# Mutating a minibinder against a cyclic nucleotide-binding domain protein

The target is a cyclic nucleotide-binding domain-containing protein from the Terrabacteria group.

Target sequence: MMRPELEVIIQAHPLFSGIEPRYISLMSEGAWETHFAADTYVFRTGESATHFYLIRSGMVALEIHAPSEGALKIDTIEAGGVLGWSWLFSPYRWHFDARAVITTHAIALDGSFLRVQAQKDHHFGYELMKRFTQILIERLQATRLQLLDIYQPQREGLR

Starting binder: SRWQELLAKLIKDMARFQSIEAEDEDNDDDGPTDEEIEAADNILESMGRLFKALEDTDSPTAIAALRLLAS

Here is the predicted structure of the unmutated complex.
């Protein structure tokens, strides 16, 4: 895929809405098209988190290894989703297994490159952090509701 | 209880970040302040600590928290 086409795809993604065109071009320098065959792993827990993905088609299952239950599927990421946040924070290692459930096509972005650029240009770094923080806040609000449901006593029909 | 304390810390760090960002909206400087940079770094550090603490848990509550952080 040619770089101008990658710029159009990245520019159109809602995560990057309103970001300066020069930062779109910068992110595209570290981007490439990739794919994963069905039932193969995109990344494994403990591996270095050097890049993240914009999913264009297919489905990725996020899995953890629970000591008492083995592999547990905790989420799925489909077309339009963003896969991978661990490249943003130390020690920059994946905390989940990511498995392509079906053939999956994605744009990979070089998070290690972007981290270096954010250190050189604090405005770029802050623009990224505003966007990721907002998404995290929205998810924490949704998770709080799920946590309340988990802790609520079971309501049994006593008749 | 360690991951629950770390989650509370992350929530506090994010609230502080939002408060600092709201106060800075009238700033005509395009670059972030030292306080904004520090607040962002605190969020990143708290996320790393929280993820590490969650690696050893299989409780329903911890699993729900992992779903938040998975994407």
């Amino acid at each position: 895929m040619m770089r101008p086409e990658l710029e159009v795809i990245i520019q159109a993604h809602p995560l990057f809405s309103g970001i300066e065109p020069r930062y779109i071009s910068l992110m595209s320098e570290g981007a490439w098209e990739t794919h994963f065959a069905a039932d193969t792993y995109v990344f494994r827990t403990g591996e270095s988190a050097t890049h993240f993905y914009l999913i264009r088609s297919g489905m990725v299952a996020l899995e953890i290894h629970a000591p008492s239950e083995g592999a547990l599927k905790i989420d799925t990421i489909e077309a339009g989703g963003v896969l991978g946040w661990s490249w943003l924070f130390s020690p920059y290692r994946w905390h989940f297994d990511a498995r392509a459930v079906i053939t999956t096509h994605a744009i990979a972005l070089d998070g290690s490159f972007l981290r270096v650029q954010a250190q050189k240009d604090h405005h770029f770094g802050y623009e990224l952090m505003k966007r990721f923080t907002q998404i995290l806040i929205e998810r924490l609000q949704a998770t709080r509701l799920q946590l309340l449901d988990i802790y609520q006593p079971q309501r049994e029909g006593l008749r | 209880s360690r991951w629950q304390e770390l989650l509370a810390k992350l929530i506090k760090d994010m609230a502080r970040f939002q408060s600092i960002e709201a106060e800075d909206e009238d700033n005509d400087d395009d670059g972030p302040t030292d306080e904004e940079i520090e607040a962002a770094d605190n969020i990143l550090e708290s996320m790393g600590r929280l993820f590490k603490a969650l690696e050893d848990t299989d409780s329903p509550t911890a699993i729900a928290a992992l779903r938040l952080l998975a994407s």

Every structure and binding effect described here is predicted by computation rather than measured.

## Leucine 44 to asparagine, glutamate 55 to tyrosine, leucine 69 to methionine

This mutant is predicted to bind worse than the starting binder, which remains the current lead. In the lead, Leu44 of the second helix rests against target Leu88, Phe89 and Met129, while binder residues 55 and 69 only graze the target. The mutant cannot be placed reliably, but a polar asparagine plausibly suits that greasy patch poorly.

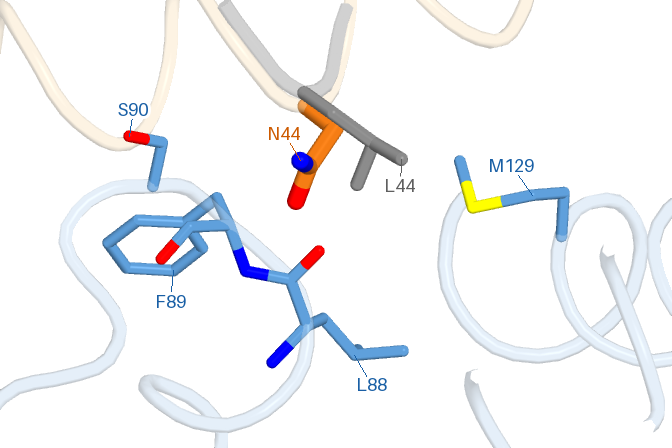
Leucine 44 to asparagine, laid onto the earlier pose near target Leu88, Phe89 and Met129, with the old side chain gray, the new one orange and target residues blue. Only one of the repeated predictions is pictured each time, with dashes for its possible hydrogen bonds; the discussion ignores those that don't recur across predictions.

## Alanine 70 to leucine, serine 71 to glutamine

The predicted effect is positive, and this mutant becomes the current lead. At the binder's C-terminus, Leu70 trades alanine's contact with target Phe96 for Ile74 and Asp75. Gln71 gives up serine's hydrogen bonds to target Gly84 and Trp85 and lies against Thr143. Both new residues hydrogen-bond to target Arg139 through backbone atoms. Longer side chains may fill this site better, though neither is tested alone.

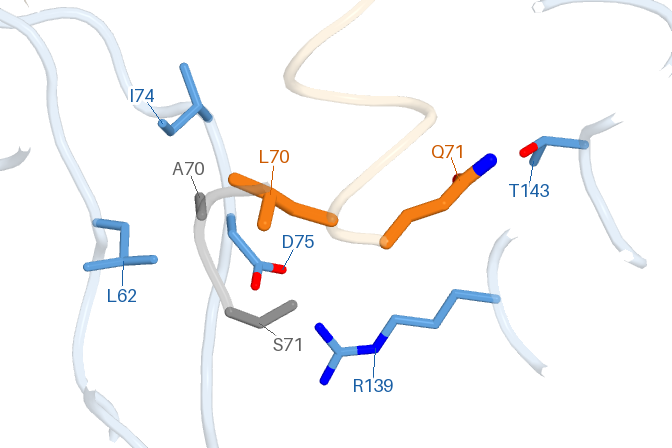
Alanine 70 to leucine and serine 71 to glutamine, with the old binder laid onto the new pose near target Ile74, Asp75, Arg139 and Thr143.

## Isoleucine 11 to valine, methionine 14 to phenylalanine, glutamine 71 to leucine

These mutations are expected to reduce affinity and are dropped. In the first helix, the shorter Val11 hardly reaches target Leu140, while Phe14 keeps methionine's partners and adds target Thr133. Leu71 exchanges the hydrogen bond to target Arg139 for one to Trp85. The binder shifts and its Phe17 loses target Ile137, so added bulk may cost contacts elsewhere.

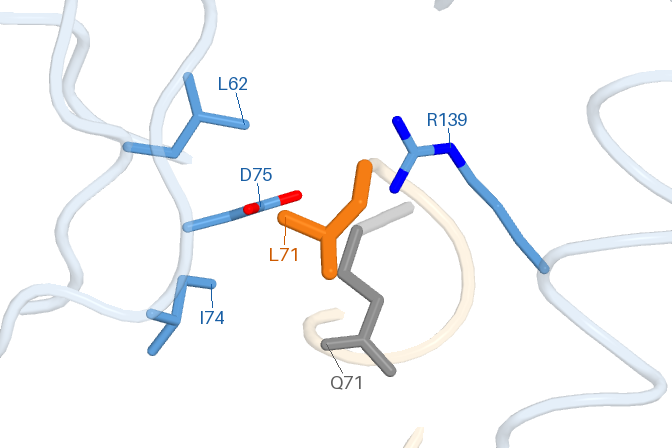
Glutamine 71 to leucine, with the old binder laid onto the new pose near target Ile74, Asp75 and Arg139.

## Leucine 44 to phenylalanine, glycine 48 to tryptophan, leucine 66 to aspartate

The mutant is predicted to bind far worse, with no dependable pose, so the lead stands. Two large rings enter the second helix where it faces target Phe89, probably crowding it. In the third helix, a charge replaces the leucine that touched hydrophobic target Ile74 and Phe96.

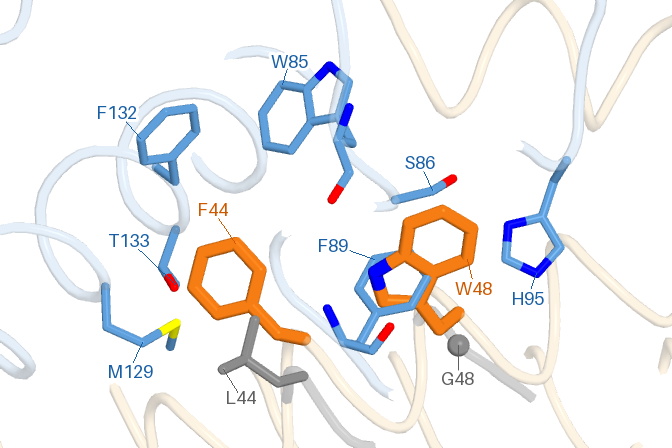
Leucine 44 to phenylalanine and glycine 48 to tryptophan, laid onto the earlier pose near target Phe89, His95 and Met129.

## Phenylalanine 51 to glutamate, aspartate 58 to glutamate

This pair is predicted to be strongly deleterious and is discarded. Binder Phe51 sits among the rings of target Phe89, His95 and Phe96, where a carboxylate would be costly to bury. Binder Asp58, in a loop, touches target Pro67. The mutant's placement is too uncertain to separate the two effects.

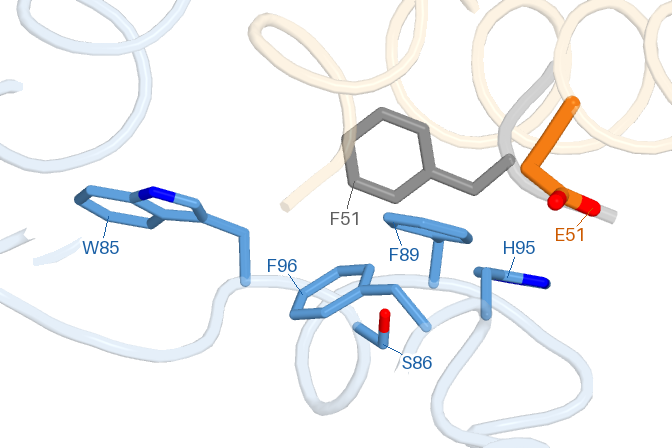
Phenylalanine 51 to glutamate, near target Phe89, His95 and Phe96.

## Isoleucine 63 to glutamine, leucine 66 to glutamate, arginine 67 to tyrosine

The predicted effect is negative, leaving the lead unchanged. All three mutations lie in the third helix. Gln63 lets go of target Ile64, and Glu66 leaves target Ile74 and Phe96 to hydrogen-bond with His95. Tyr67 touches target Ile64 and Ile74 but loses arginine's bond to the Lys73 backbone. The pose moves, and the new contacts apparently do not repay those lost.

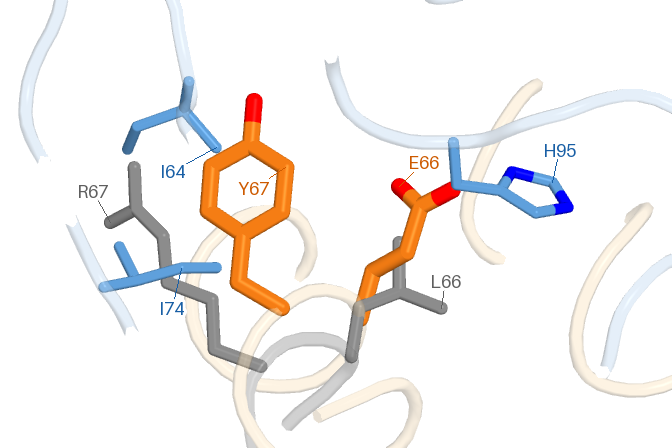
Leucine 66 to glutamate and arginine 67 to tyrosine, with the old binder laid onto the new pose near target Ile64, Ile74 and His95.

## Leucine 7 to threonine, phenylalanine 17 to isoleucine, alanine 65 to proline

A large drop in affinity is expected, and the mutant, which has no trustworthy pose, is set aside. Binder Phe17 spans target Tyr126 and Ile137, a reach isoleucine may lack. Binder residues 7 and 65 only brush the target, but threonine and especially proline could weaken their helices.

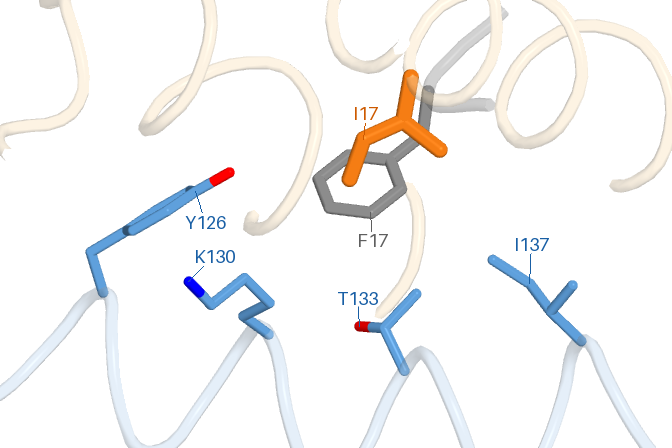
Phenylalanine 17 to isoleucine, laid onto the earlier pose near target Tyr126, Lys130, Thr133 and Ile137.

## Methionine 14 to leucine, glutamate 36 to glutamine, alanine 40 to methionine

This mutant is predicted to bind better and takes over as the current lead. Leu14 still meets target Leu136, Ile137 and Leu140, and Gln36 stays against target Tyr126. Met40, in the second helix, keeps alanine's contacts with target Tyr126 and Met129 and extends to Lys130 and Thr133. Its long, flexible side chain plausibly fills spare room along the target helix, although the three mutations share the credit.

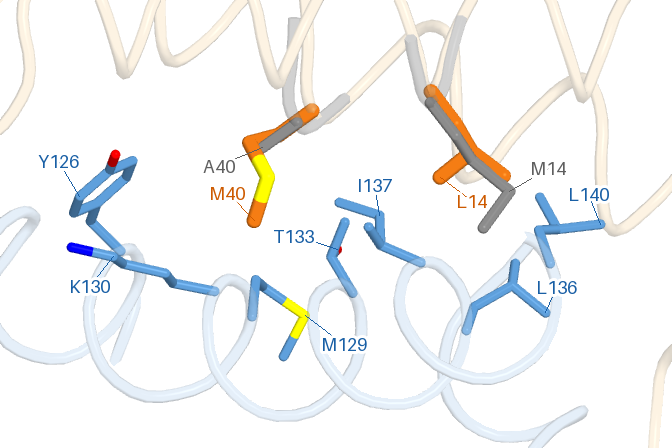
Methionine 14 to leucine and alanine 40 to methionine, along target Tyr126, Met129, Thr133, Leu136 and Leu140.

## Glutamine 18 to valine, aspartate 58 to isoleucine, threonine 61 to valine

The predicted effect is strongly negative, so the lead is kept. Binder Asp58 hydrogen-bonds to both the side chain and backbone of target Ser68. Ile58 cannot do this and touches target Ile64 instead, which probably removes a polar anchor. Val18 also draws back from target Ile137, and Val61 loses a faint contact with target Ile150.

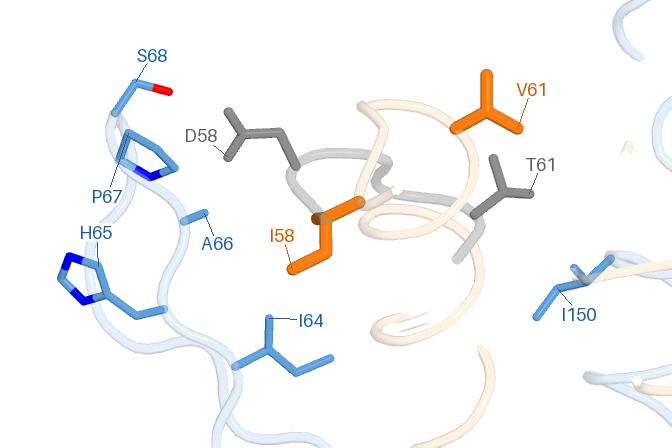
Aspartate 58 to isoleucine and threonine 61 to valine, near target Ile64, Pro67, Ser68 and Ile150.

## Isoleucine 11 to glutamate, methionine 47 to arginine, aspartate 58 to asparagine

Together these are expected to reduce affinity sharply, and the mutant is dropped. Glu11 stays against target Leu140 and adds a salt bridge to Arg144. However, Arg47 brings charge into the hydrophobic patch of target Trp85, Phe89 and Leu136, retaining only Phe89. Asn58 loses the bonds to target Ser68, and the binder shifts. These losses may outweigh the salt bridge.

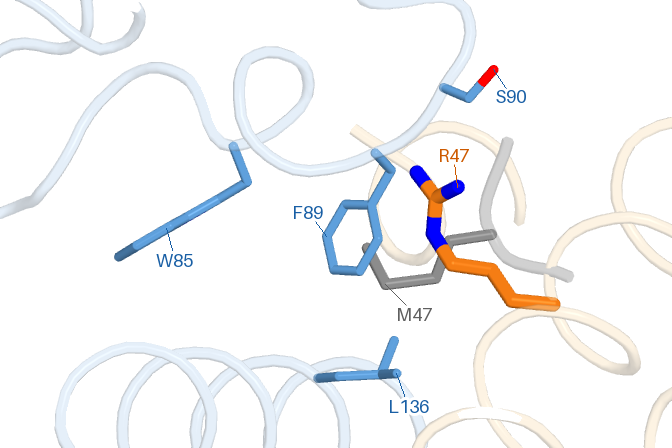
Methionine 47 to arginine, near target Trp85, Phe89 and Leu136.

## Glutamate 55 to lysine, aspartate 56 to glycine

The pair is predicted to be deleterious and is not kept. At the end of the second helix, Lys55 loses glutamate's contact with target His95, while Gly56 skims target Pro67 but no longer His65. Glycine may also loosen the helix, though these small local changes explain little.

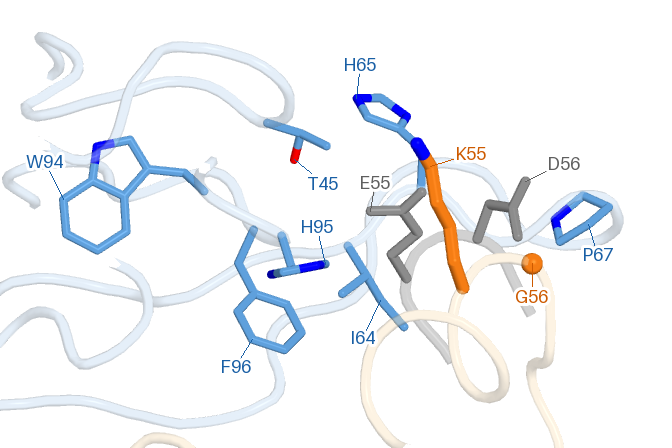
Glutamate 55 to lysine and aspartate 56 to glycine, near target His65, Pro67 and His95.

## Glutamate 21 to tyrosine, aspartate 58 to glycine, leucine 66 to lysine

This mutant is predicted to bind much worse than the current lead, which stays. Tyr21 swaps a hydrogen bond to target Tyr126 for contact with Lys130. Gly58 has no side chain to hold target Ser68, and Lys66 keeps target Phe96 but loses Ile74. Each replacement of Asp58 so far accompanies a large predicted loss, suggesting that both its length and charge matter in this pose.

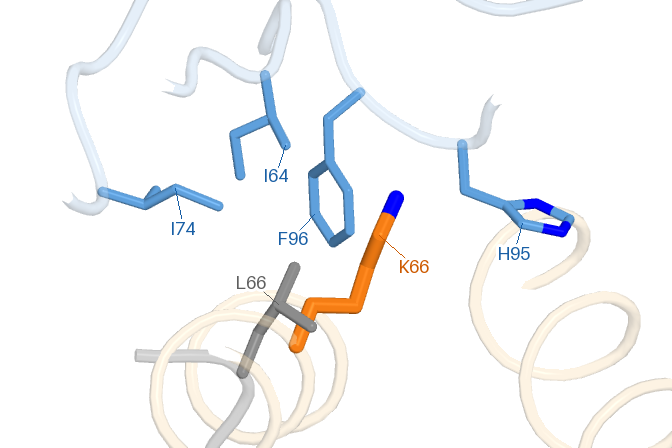
Leucine 66 to lysine, near target Ile74 and Phe96.

## Leucine 44 to methionine, arginine 67 to tyrosine

The predicted effect is heavily negative, and neither mutation is carried forward. Met44 keeps leucine's contacts with target Phe89 and Met129. Tyr67 gains target Phe96 but again forfeits the bond to the Lys73 backbone. As the binder moves, its Met47 loses target Trp85, its Phe51 loses Phe96 and its Asp58 loses a bond to Ser68. The damage may therefore spread well beyond the mutated sites.

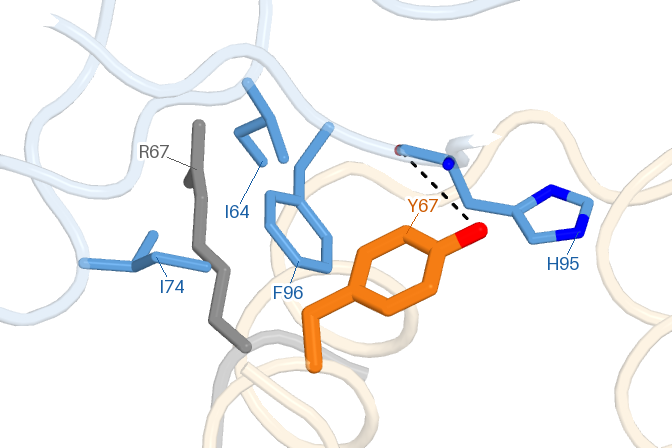
Arginine 67 to tyrosine, with the old binder laid onto the new pose near target Ile74 and Phe96.

## Isoleucine 11 to glutamate, isoleucine 63 to leucine, alanine 64 to isoleucine

These mutations are expected to enhance affinity, making this the current lead. Glu11 again pairs with target Arg144 while touching Leu140, this time with binder Met47 and Asp58 intact. Leu63 has no lasting partner, but Ile64 trades alanine's faint contact with target Ile150 for hydrophobic contact with Ile74. The pose shifts, bringing binder Trp3 against target Leu147 and Tyr151. The salt bridge and new packing may both contribute.

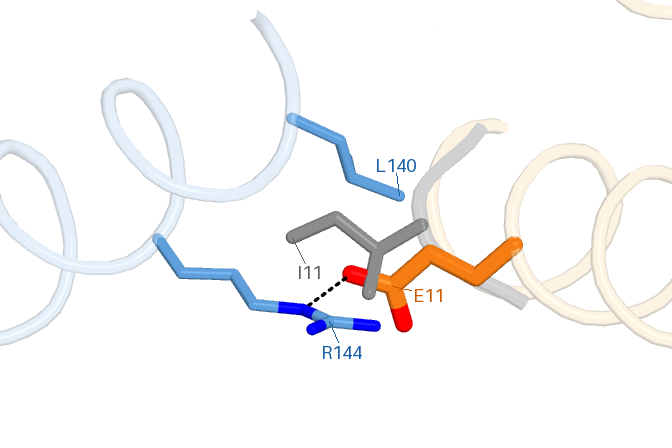
Isoleucine 11 to glutamate, beside target Leu140 and Arg144.

## Tryptophan 3 to tyrosine, glutamine 4 to phenylalanine, phenylalanine 17 to threonine

The mutant is predicted to be severely deleterious and is discarded. In the lead, binder Trp3 and Gln4 meet target Tyr151, and binder Phe17 covers target Tyr126, Lys130 and Thr133. No reliable pose emerges, but small, polar threonine would probably leave the latter surface uncovered.

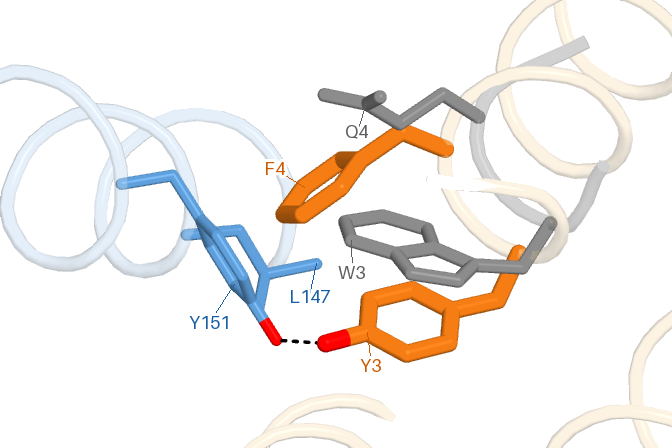
Tryptophan 3 to tyrosine and glutamine 4 to phenylalanine, near target Leu147 and Tyr151.

## Leucine 44 to methionine, lysine 52 to glutamate, arginine 67 to asparagine

Weaker binding is predicted, so the lead holds. Met44 keeps target Met129 but exchanges Leu88 for Phe89, and Glu52 merely grazes target Pro91. The lead's Arg67 now lies against target His95 and hydrogen-bonds to its backbone. Asn67 retains only target Ile64, presumably because it is too short.

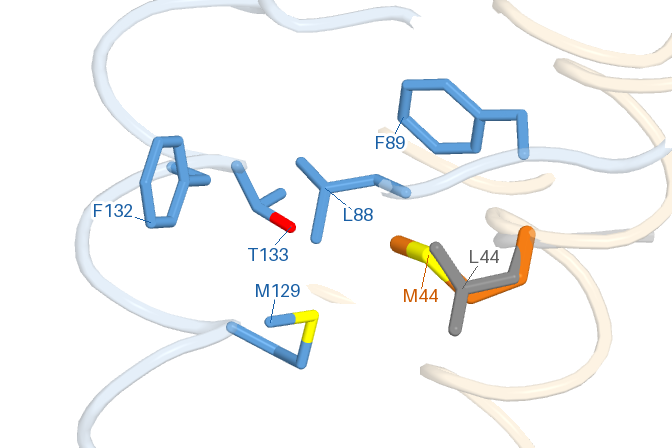
Leucine 44 to methionine, near target Leu88, Phe89 and Met129.

## Phenylalanine 17 to leucine, lysine 52 to methionine, leucine 69 to tyrosine

This mutant is expected to reduce affinity greatly and is dropped. Leu17 hardly reaches target Tyr126 and Thr133, suggesting that hydrophobicity alone cannot replace the ring. Met52 only skims target Arg93 and His95. The bulkier Tyr69 keeps target Leu140 and gains Thr143, but loses the backbone hydrogen bond with Arg139 as the binder shifts.

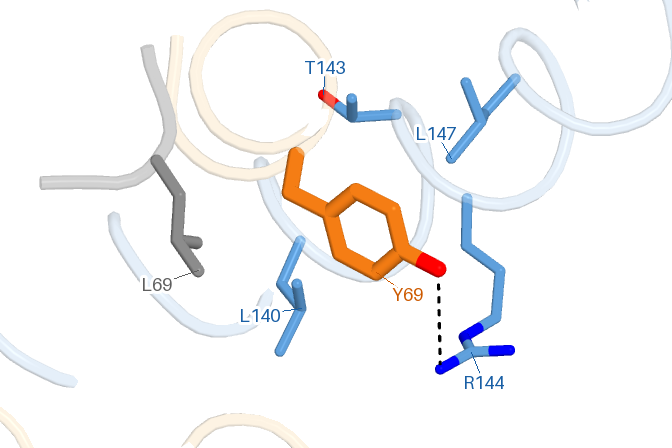
Leucine 69 to tyrosine, with the old binder laid onto the new pose near target Leu140 and Thr143.

## The final design and what the target favors

The best design carries Glu11, Leu14, Gln36, Met40, Leu63, Ile64, Leu70 and Gln71. It is predicted to bind far better than the starting binder, with a confidently modelled interface.

Final binder: SRWQELLAKLEKDLARFQSIEAEDEDNDDDGPTDEQIEAMDNILESMGRLFKALEDTDSPTALIALRLLLQ

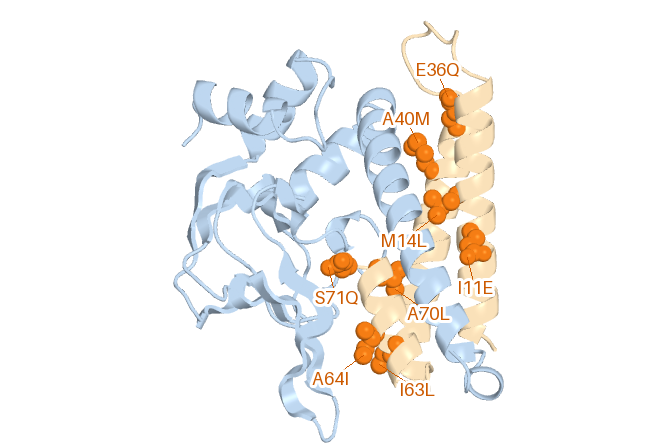
The final complex, with the target pale blue, the binder pale orange and side chains that differ from the start as orange spheres.

Because mutations come in groups, preferences at single positions are inferences. Along the target helix from Tyr126 to Leu140, the predictions favor an aromatic ring at binder position 17, leucine at 14 and a long hydrophobic side chain at 40. Binder Glu11 complements target Arg144, and binder Trp3 covers target Leu147 and Tyr151. Around target Leu88, Phe89 and His95, the favored binder residues are Leu44, Met47 and Phe51.

Toward the binder's C-terminus, the predictions favor Ile64 against target Ile74, Arg67 reaching the target His95 backbone, leucines at 69 and 70, and glutamine at 71, which finally hydrogen-bonds with target Asp75 and Trp85. Binder Asp58 and Leu66 seem worth keeping, although their contacts belong to earlier poses.

The predictions disfavor charge at binder positions 47, 51 and 66, smaller side chains at 17, large rings at 44 and 48, and proline or glycine introduced into the helices.